# A minibinder against a Sphingomonas OmpA family protein

The target is an OmpA family protein from an unclassified Sphingomonas, possibly one domain of it. The binder has 91 residues.

Target sequence: MRLRIATPLGCLLLLTGCGDREDVTATNDQVRTPSGEQRRSTFRSTSTANVPAPSTRKSSLVSIAQLKADLGARTTVRGLLVELPTDVLFDYDAADVRADANSTLDKLATLARNQQGAIQVEGHSDGNGDDAYNLALSKRRADAVVGALVQRGVEAGRLRAVGLGETKPVAPNASPDGADNPAGRQRNRRVDVILPL

Starting design: QNVLLEFFVYKDGRQLNVDVTFLPNDKIKVHVMLYEGADEGFGIPPNGKLLEPPKEKIIEASKYKEELREVLSEYSEEVIEDVIEDVKKVL

The two are predicted to dock like this:
Amino acid sequence: MRLRIATPLGCLLLLTGCGDREDVTATNDQVRTPSGEQRRSTFRSTSTANVPAPSTRKSSLVSIAQLKADLGARTTVRGLLVELPTDVLFDYDAADVRADANSTLDKLATLARNQQGAIQVEGHSDGNGDDAYNLALSKRRADAVVGALVQRGVEAGRLRAVGLGETKPVAPNASPDGADNPAGRQRNRRVDVILPL
Amino acid sequence: QNVLLEFFVYKDGRQLNVDVTFLPNDKIKVHVMLYEGADEGFGIPPNGKLLEPPKEKIIEASKYKEELREVLSEYSEEVIEDVIEDVKKVL
């Protein structure tokens, strides 16, 4: 924030006339740009000369078992599986994550940060519609979930996304007599996140 | 382990999130995220942008004060002491 650079004129290189402040303070905050110093000053030791704006603070204990339960996570041969219905994550035909999904994605990211290892994110659709369109949309949806996890501090190198369209249903898209099965199609419209055990 | 401590500090449009996971064998994992452009709130700020790559380190619980100071060394003493105090209450 301030940069007085108050440079001591006793310094030999002061001949550059350090009226200009640059600053990088002498502590190790440096920075390549003044904004780097400003970026850290909110949480650095406060100056006694100017009382900084008040901060607010919270802490809480979080149960990993409760996160798994809230997410419906279950152990499978592929790892810890979380099935996210696309109706919760996305508007119809969209791949932008809805604001209503933020709480679910926060929990998922917290769970993911408490594990080590690779995470697979698979987009899935029901059996309706054009196959190529469903494949592309499912991939964009998987990518959006990856982006949401990276924004929440999950290391990008752990994450892999694929779109699988309708090729891997978890429920029948049609009843045995050939009629539509809306409940099965709803289960198939999902993003699967496979976490390490 | 099955429990972690989430610590959030909001000040002046920035939010620091520190997750402290208590692991077996006297270890603690510390994960730090710093957001700019956040609105006041707790949790992951939906409007915030990560200012830097998250930091993560596994430290010894028996040395948590020294090692937390090292991990959090770019932040104010107030923040460091608040995190240390909350970790102490769990240990």

Every structure and binding outcome here comes from computation, not experiment.

The binder's first strand pairs with the target's T56–I64 strand through backbone hydrogen bonds from N2, L4, E6, F8 and Y10. Its second and third strands meet the target's R113 and N114, while the loop carrying F42 and I44 reaches target residues T56–K58, D106, Q151 and R152. Binder residues D82 and D86 form salt bridges with the target's R57, and several others gather around the target's F43.

Each mutant is made from, and compared with, the best design so far, called the reference.

## 1. L4N

Binder L4, in the first strand, pairs with the backbone of the target's V62 and packs against V62 and T110. The mutant is predicted to bind far worse. N4 keeps the backbone bond and the T110 contact but no longer packs on V62, and the pose shifts. A polar amide is probably a poor substitute for leucine against valine.

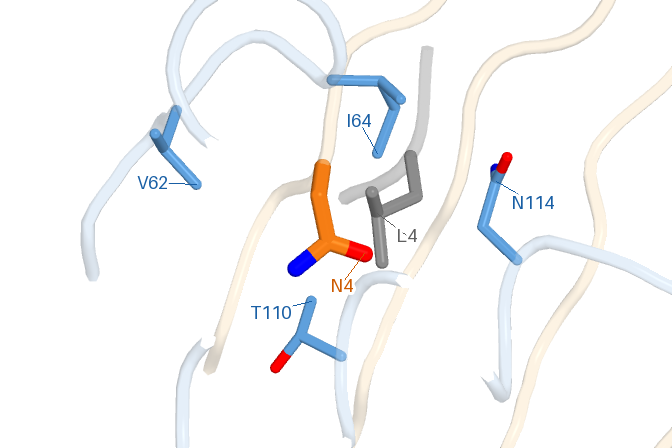
L4N near target residues V62, I64, T110 and N114, with the old side chain gray, the new one orange and the target's residues blue. These views use one predicted model apiece and draw its polar contacts as dashes; some don't hold up in repeat predictions, and the text doesn't count them.

## 2. F8D + G48Y

Binder F8 pairs with and lies against the target's K58, while G48, in a loop, hydrogen-bonds through its backbone to the target's Q151. Predicted binding is far worse, and no reliable pose emerges. Aspartate may weaken the strand, or tyrosine may crowd the loop, but the two effects cannot be separated.

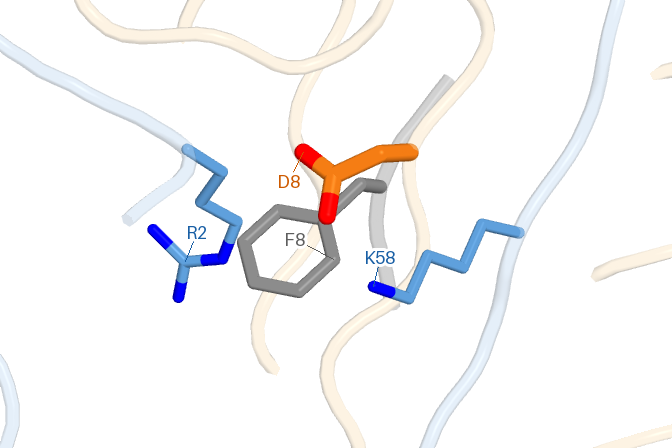
F8D with the target's R2 and K58.

## 3. N2R + E6Q

Both positions lie in the binder's first strand. N2 pairs with the target's I64, and E6 pairs with S60 and packs against V62. This mutant is predicted to bind better and becomes the reference.

The pose shifts, with both backbone bonds intact. R2 adds packing against I64, and Q6 adds a hydrogen bond to the target's T110. Arginine's long aliphatic stem and glutamine's hydrogen-bond donor could each help, though this comparison credits neither alone.

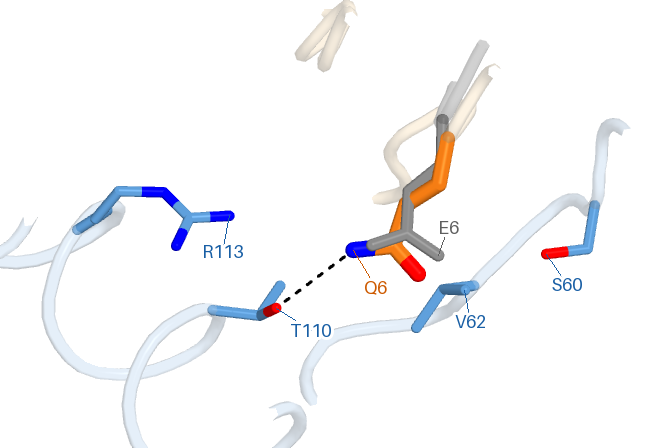
E6Q with target residues S60, V62, T110 and R113.

## 4. Q15D + V79E

Neither Q15, in the binder's second strand, nor V79, in its second helix, has a lasting target contact in the reference. The pair is predicted to bind worse. The new acidic residues find no steady partners either, but the pose moves and binder R2 stops packing against the target's I64. Any effect seems indirect and cannot be assigned to one mutation.

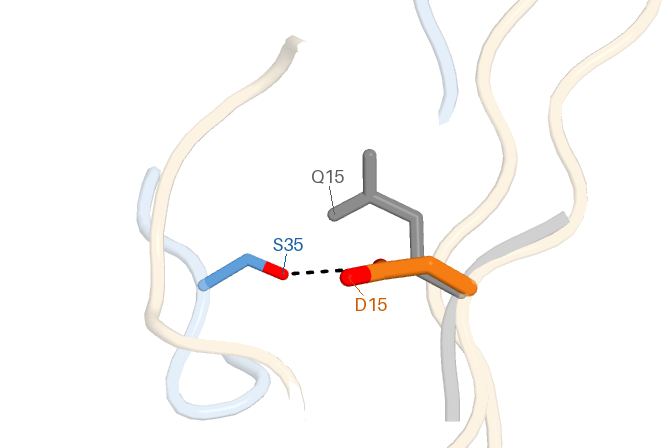
Q15D near the target's S35, with the old binder superimposed on the new pose.

## 5. E40Y

The binder's loop residue E40 hydrogen-bonds to the target's T56. With tyrosine here, the design is predicted to bind worse. Y40 rests against T56 without that bond, and the shifted pose also loses hydrogen bonds to the target's N114 and Q151. In this arrangement, a polar partner appears to suit the threonine better than a bulky ring.

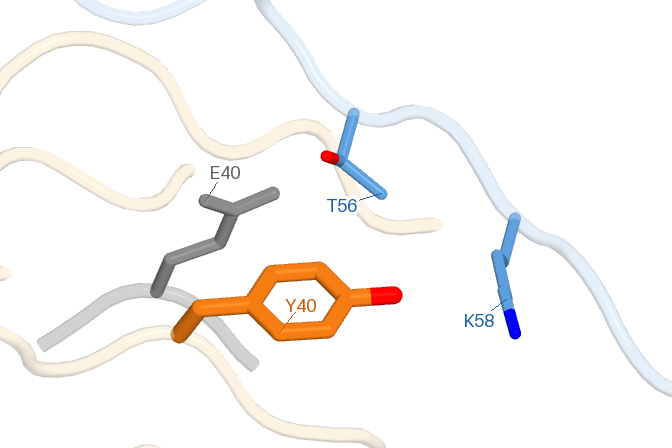
E40Y with target residues T56 and K58, the old binder overlaid on the new pose.

## 6. I44Q

In the same binder loop, I44 packs against the target's D106 and R152 and makes a backbone hydrogen bond to D106. Glutamine makes the predicted binding worse. Q44 still touches D106, but the hydrogen bond and the R152 contact disappear as the pose shifts. Although both neighbors are charged, their carbon atoms probably offer a surface better matched by a hydrophobic side chain.

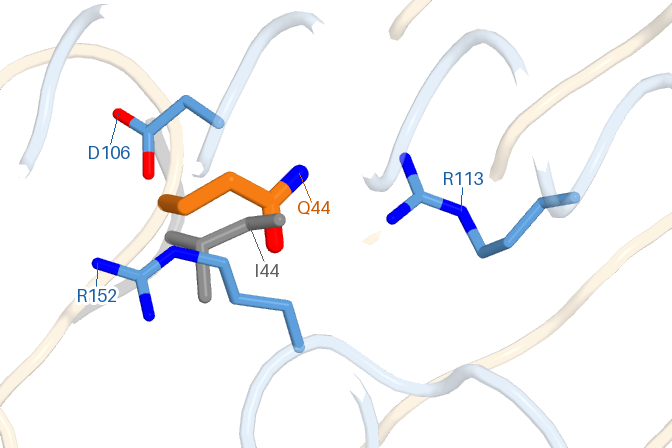
I44Q among target residues D106, R113 and R152, the old binder overlaid on the new pose.

## 7. L50F

The binder's loop residue L50 only grazes the target's V150 and Q151. The mutant is predicted to bind far worse. F50 packs against Q151, but binder residues Y35 and P45 both lose their hydrogen bonds to it. The larger ring may disturb a polar network worth more than the added packing.

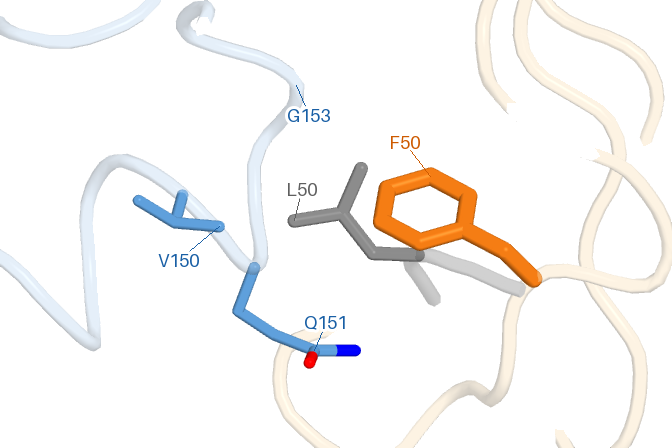
L50F beside target residues V150, Q151 and G153.

## 8. V32I

V32, in the binder's third strand, makes no persistent contact with the target. Adding one carbon gives a design that is predicted to bind better, and it becomes the reference. The pose shifts, yet I32 has no steady target contact either. Improved packing within the binder is possible, but the interface contacts do not explain the gain.

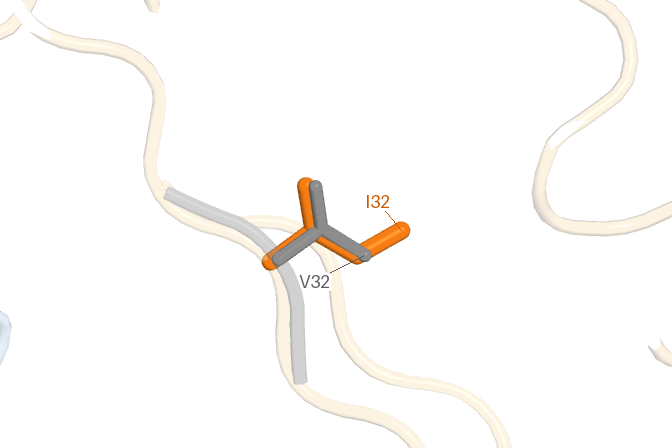
V32I, with the old binder superimposed on the new pose and no target residue near enough to draw.

## 9. R2N

Binder R2 now pairs with and packs against the target's I64, and also hydrogen-bonds to the backbone of N114. Restoring the original asparagine is predicted to make binding worse. The pose shifts, and N2 retains only the backbone pairing, probably because it is too short for the other contacts. This supports a contribution from arginine here, while leaving that of Q6 unresolved.

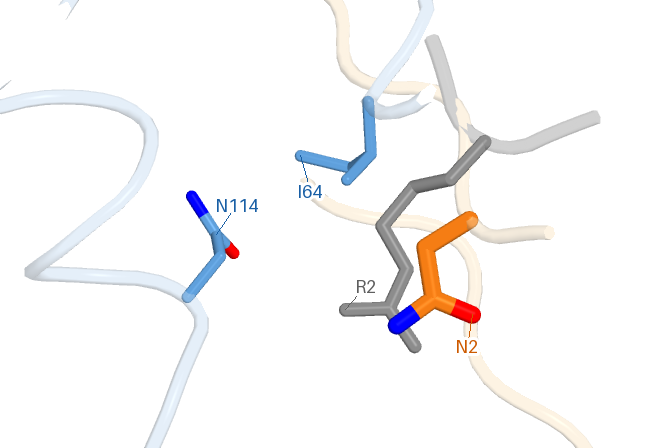
R2N with target residues I64 and N114.

## 10. V9N

V9, in the binder's first strand, packs against the target's F43 and R57. The asparagine mutant is predicted to bind better and takes over as the reference.

N9 forms backbone hydrogen bonds with the target's S55 and T56, and the strand pairing slips by one residue. Binder Q1 replaces R2 opposite the target's I64, V3 pairs with V62, and L4 now packs against L61. R2 gives up its contacts with I64 and N114. Asparagine tolerates irregular backbone shapes more readily than valine and may permit this new register, so the gain probably reflects the whole rearrangement.

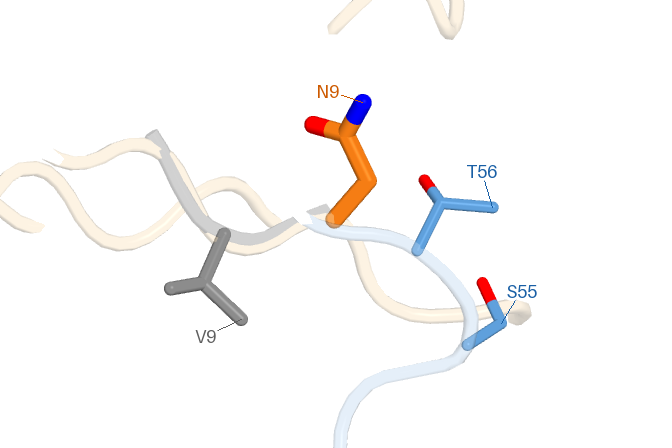
V9N with target residues S55 and T56, the old binder overlaid on the new pose.

## 11. I44L

Binder I44 still packs against the target's D106 and R152, with its backbone bonded to D106. The leucine mutant is predicted to bind about as well, and the reference is retained. L44 preserves all these contacts. Taken with I44Q, this suggests that hydrophobic bulk matters more here than the position of the branch.

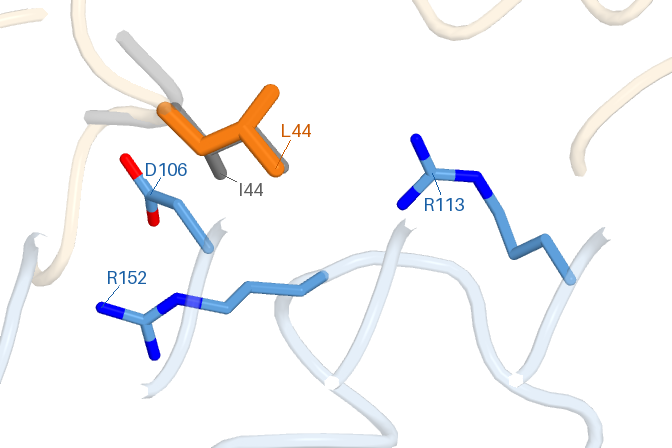
I44L among target residues D106, R113 and R152, the old binder overlaid on the new pose.

## 12. S76L

S76, in the loop before the binder's second helix, sits against the target's V51. Leucine is predicted to bind far worse here, leaving no dependable pose. It might be too large for the space, or the loop might need serine's hydroxyl to hold its shape.

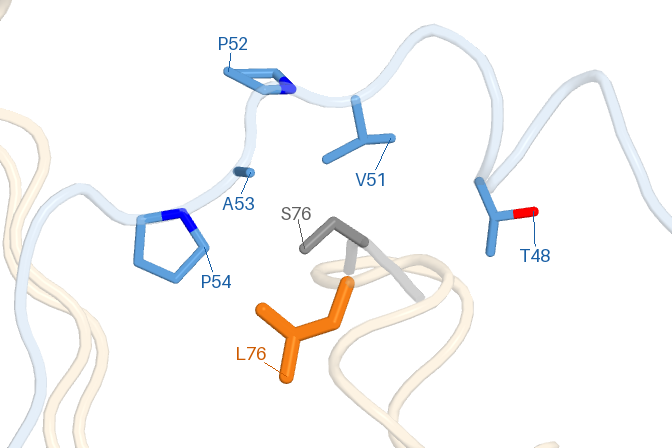
S76L near target residues T48, V51, P52, A53 and P54, with the mutant superimposed on the earlier design's pose.

## 13. F42D + S73Y

Binder F42 lies across the target's T56, R57 and K58, whereas the loop residue S73 just brushes the target's S47. Together the mutations are predicted to bind far worse, and the complex cannot be modeled with confidence. Aspartate may fail to replace the ring's broad packing despite the positive charges nearby, but the bulky Y73 could also be responsible.

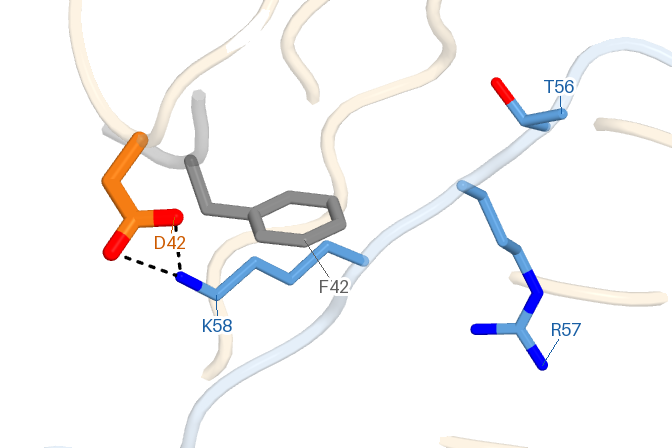
F42D with target residues T56, R57 and K58.

## 14. Y10I + M33Y

Y10, in the binder's first strand, packs against the target's A53 and P54. M33, in the third strand, lightly touches target residues R113, R152 and G153. The prediction is for far worse binding.

Neither new residue holds a target contact. In the shifted pose, binder F8 leaves P54 and N9 loses its backbone pairing with S55. Aromatic rings often pack well on proline, so removing Y10 may loosen this end of the strand, although M33Y may share the blame.

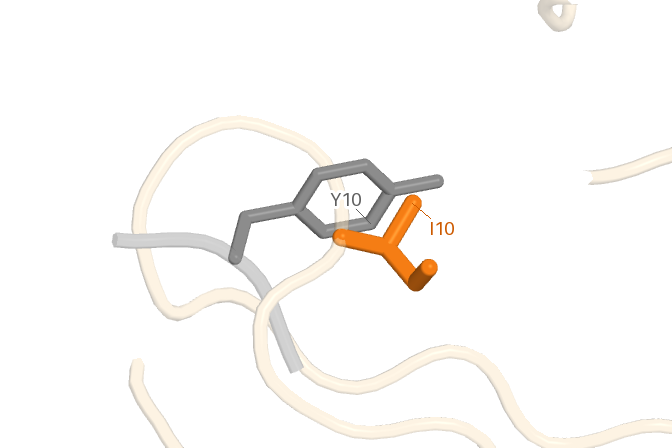
Y10I, with the old binder overlaid on the new pose and no target residue within drawing range.

## 15. R14N

R14, in the binder's second strand, makes only glancing contact with the target's P52. The mutant is predicted to bind far worse and yields no trustworthy pose. So slight a contact does not account for the loss, which may involve charge or the binder's own structure.

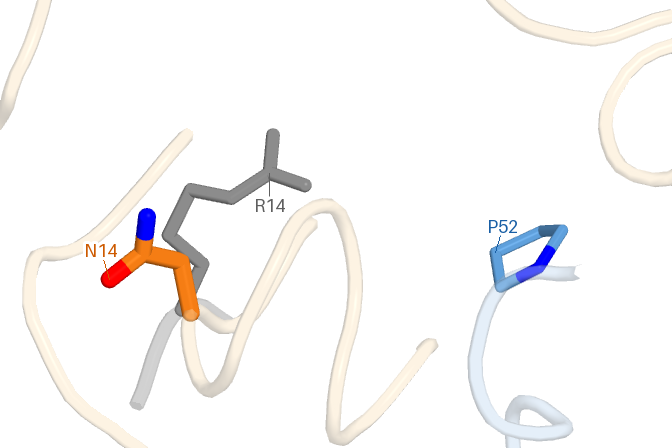
R14N beside the target's P52.

## The resulting design

The best design is mutant 10, which carries N2R + E6Q + V9N + V32I. It is predicted to bind far better than the starting design, and its interface is modeled with confidence.

Final sequence: QRVLLQFFNYKDGRQLNVDVTFLPNDKIKVHIMLYEGADEGFGIPPNGKLLEPPKEKIIEASKYKEELREVLSEYSEEVIEDVIEDVKKVL

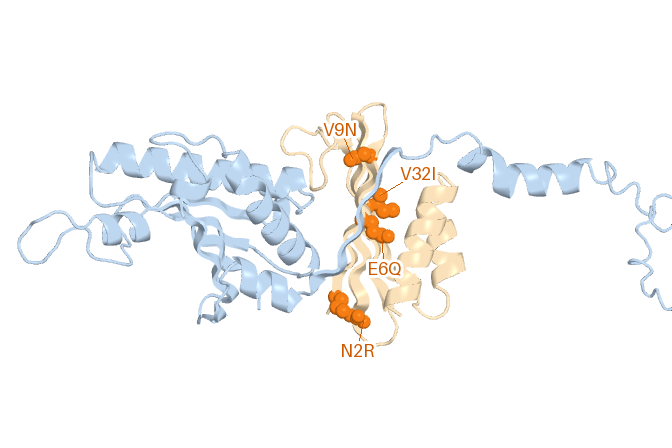
The final complex, with the target pale blue, the binder pale orange and side chains that differ from the start shown as orange spheres.

## What the target asks of a binder

The predictions favor a strand paired along the target's S55–I64, here through the backbones of binder residues Q1, V3, L5, F7 and N9. Asparagine is preferred to valine at position 9. Hydrophobic L4, L5 and V90 cover the target's L61 and V62, while aromatic F8 and Y10 meet P54 and F42 spans T56–K58. The case for these rings rests on contacts and double mutants, so it is less certain.

Around the strand, the modeled interface places acidic D82 and D86 against the target's R57, and D19 against R113. Binder T21 and K29 hydrogen-bond to the target's N114, and Y35, P45 and G48 to Q151. Binder position 44 favors isoleucine or leucine against the target's D106 and R152. Arginine at 2 and isoleucine at 32 were both favored before the register changed, and isoleucine at 32 has no steady target contact.

The predictions argue against polar amides at binder positions 4 and 44, against the bulkier replacements tried at 40, 50 and 76, and against shortening R14 to asparagine. Even a residue that hardly touches this target can be costly to replace.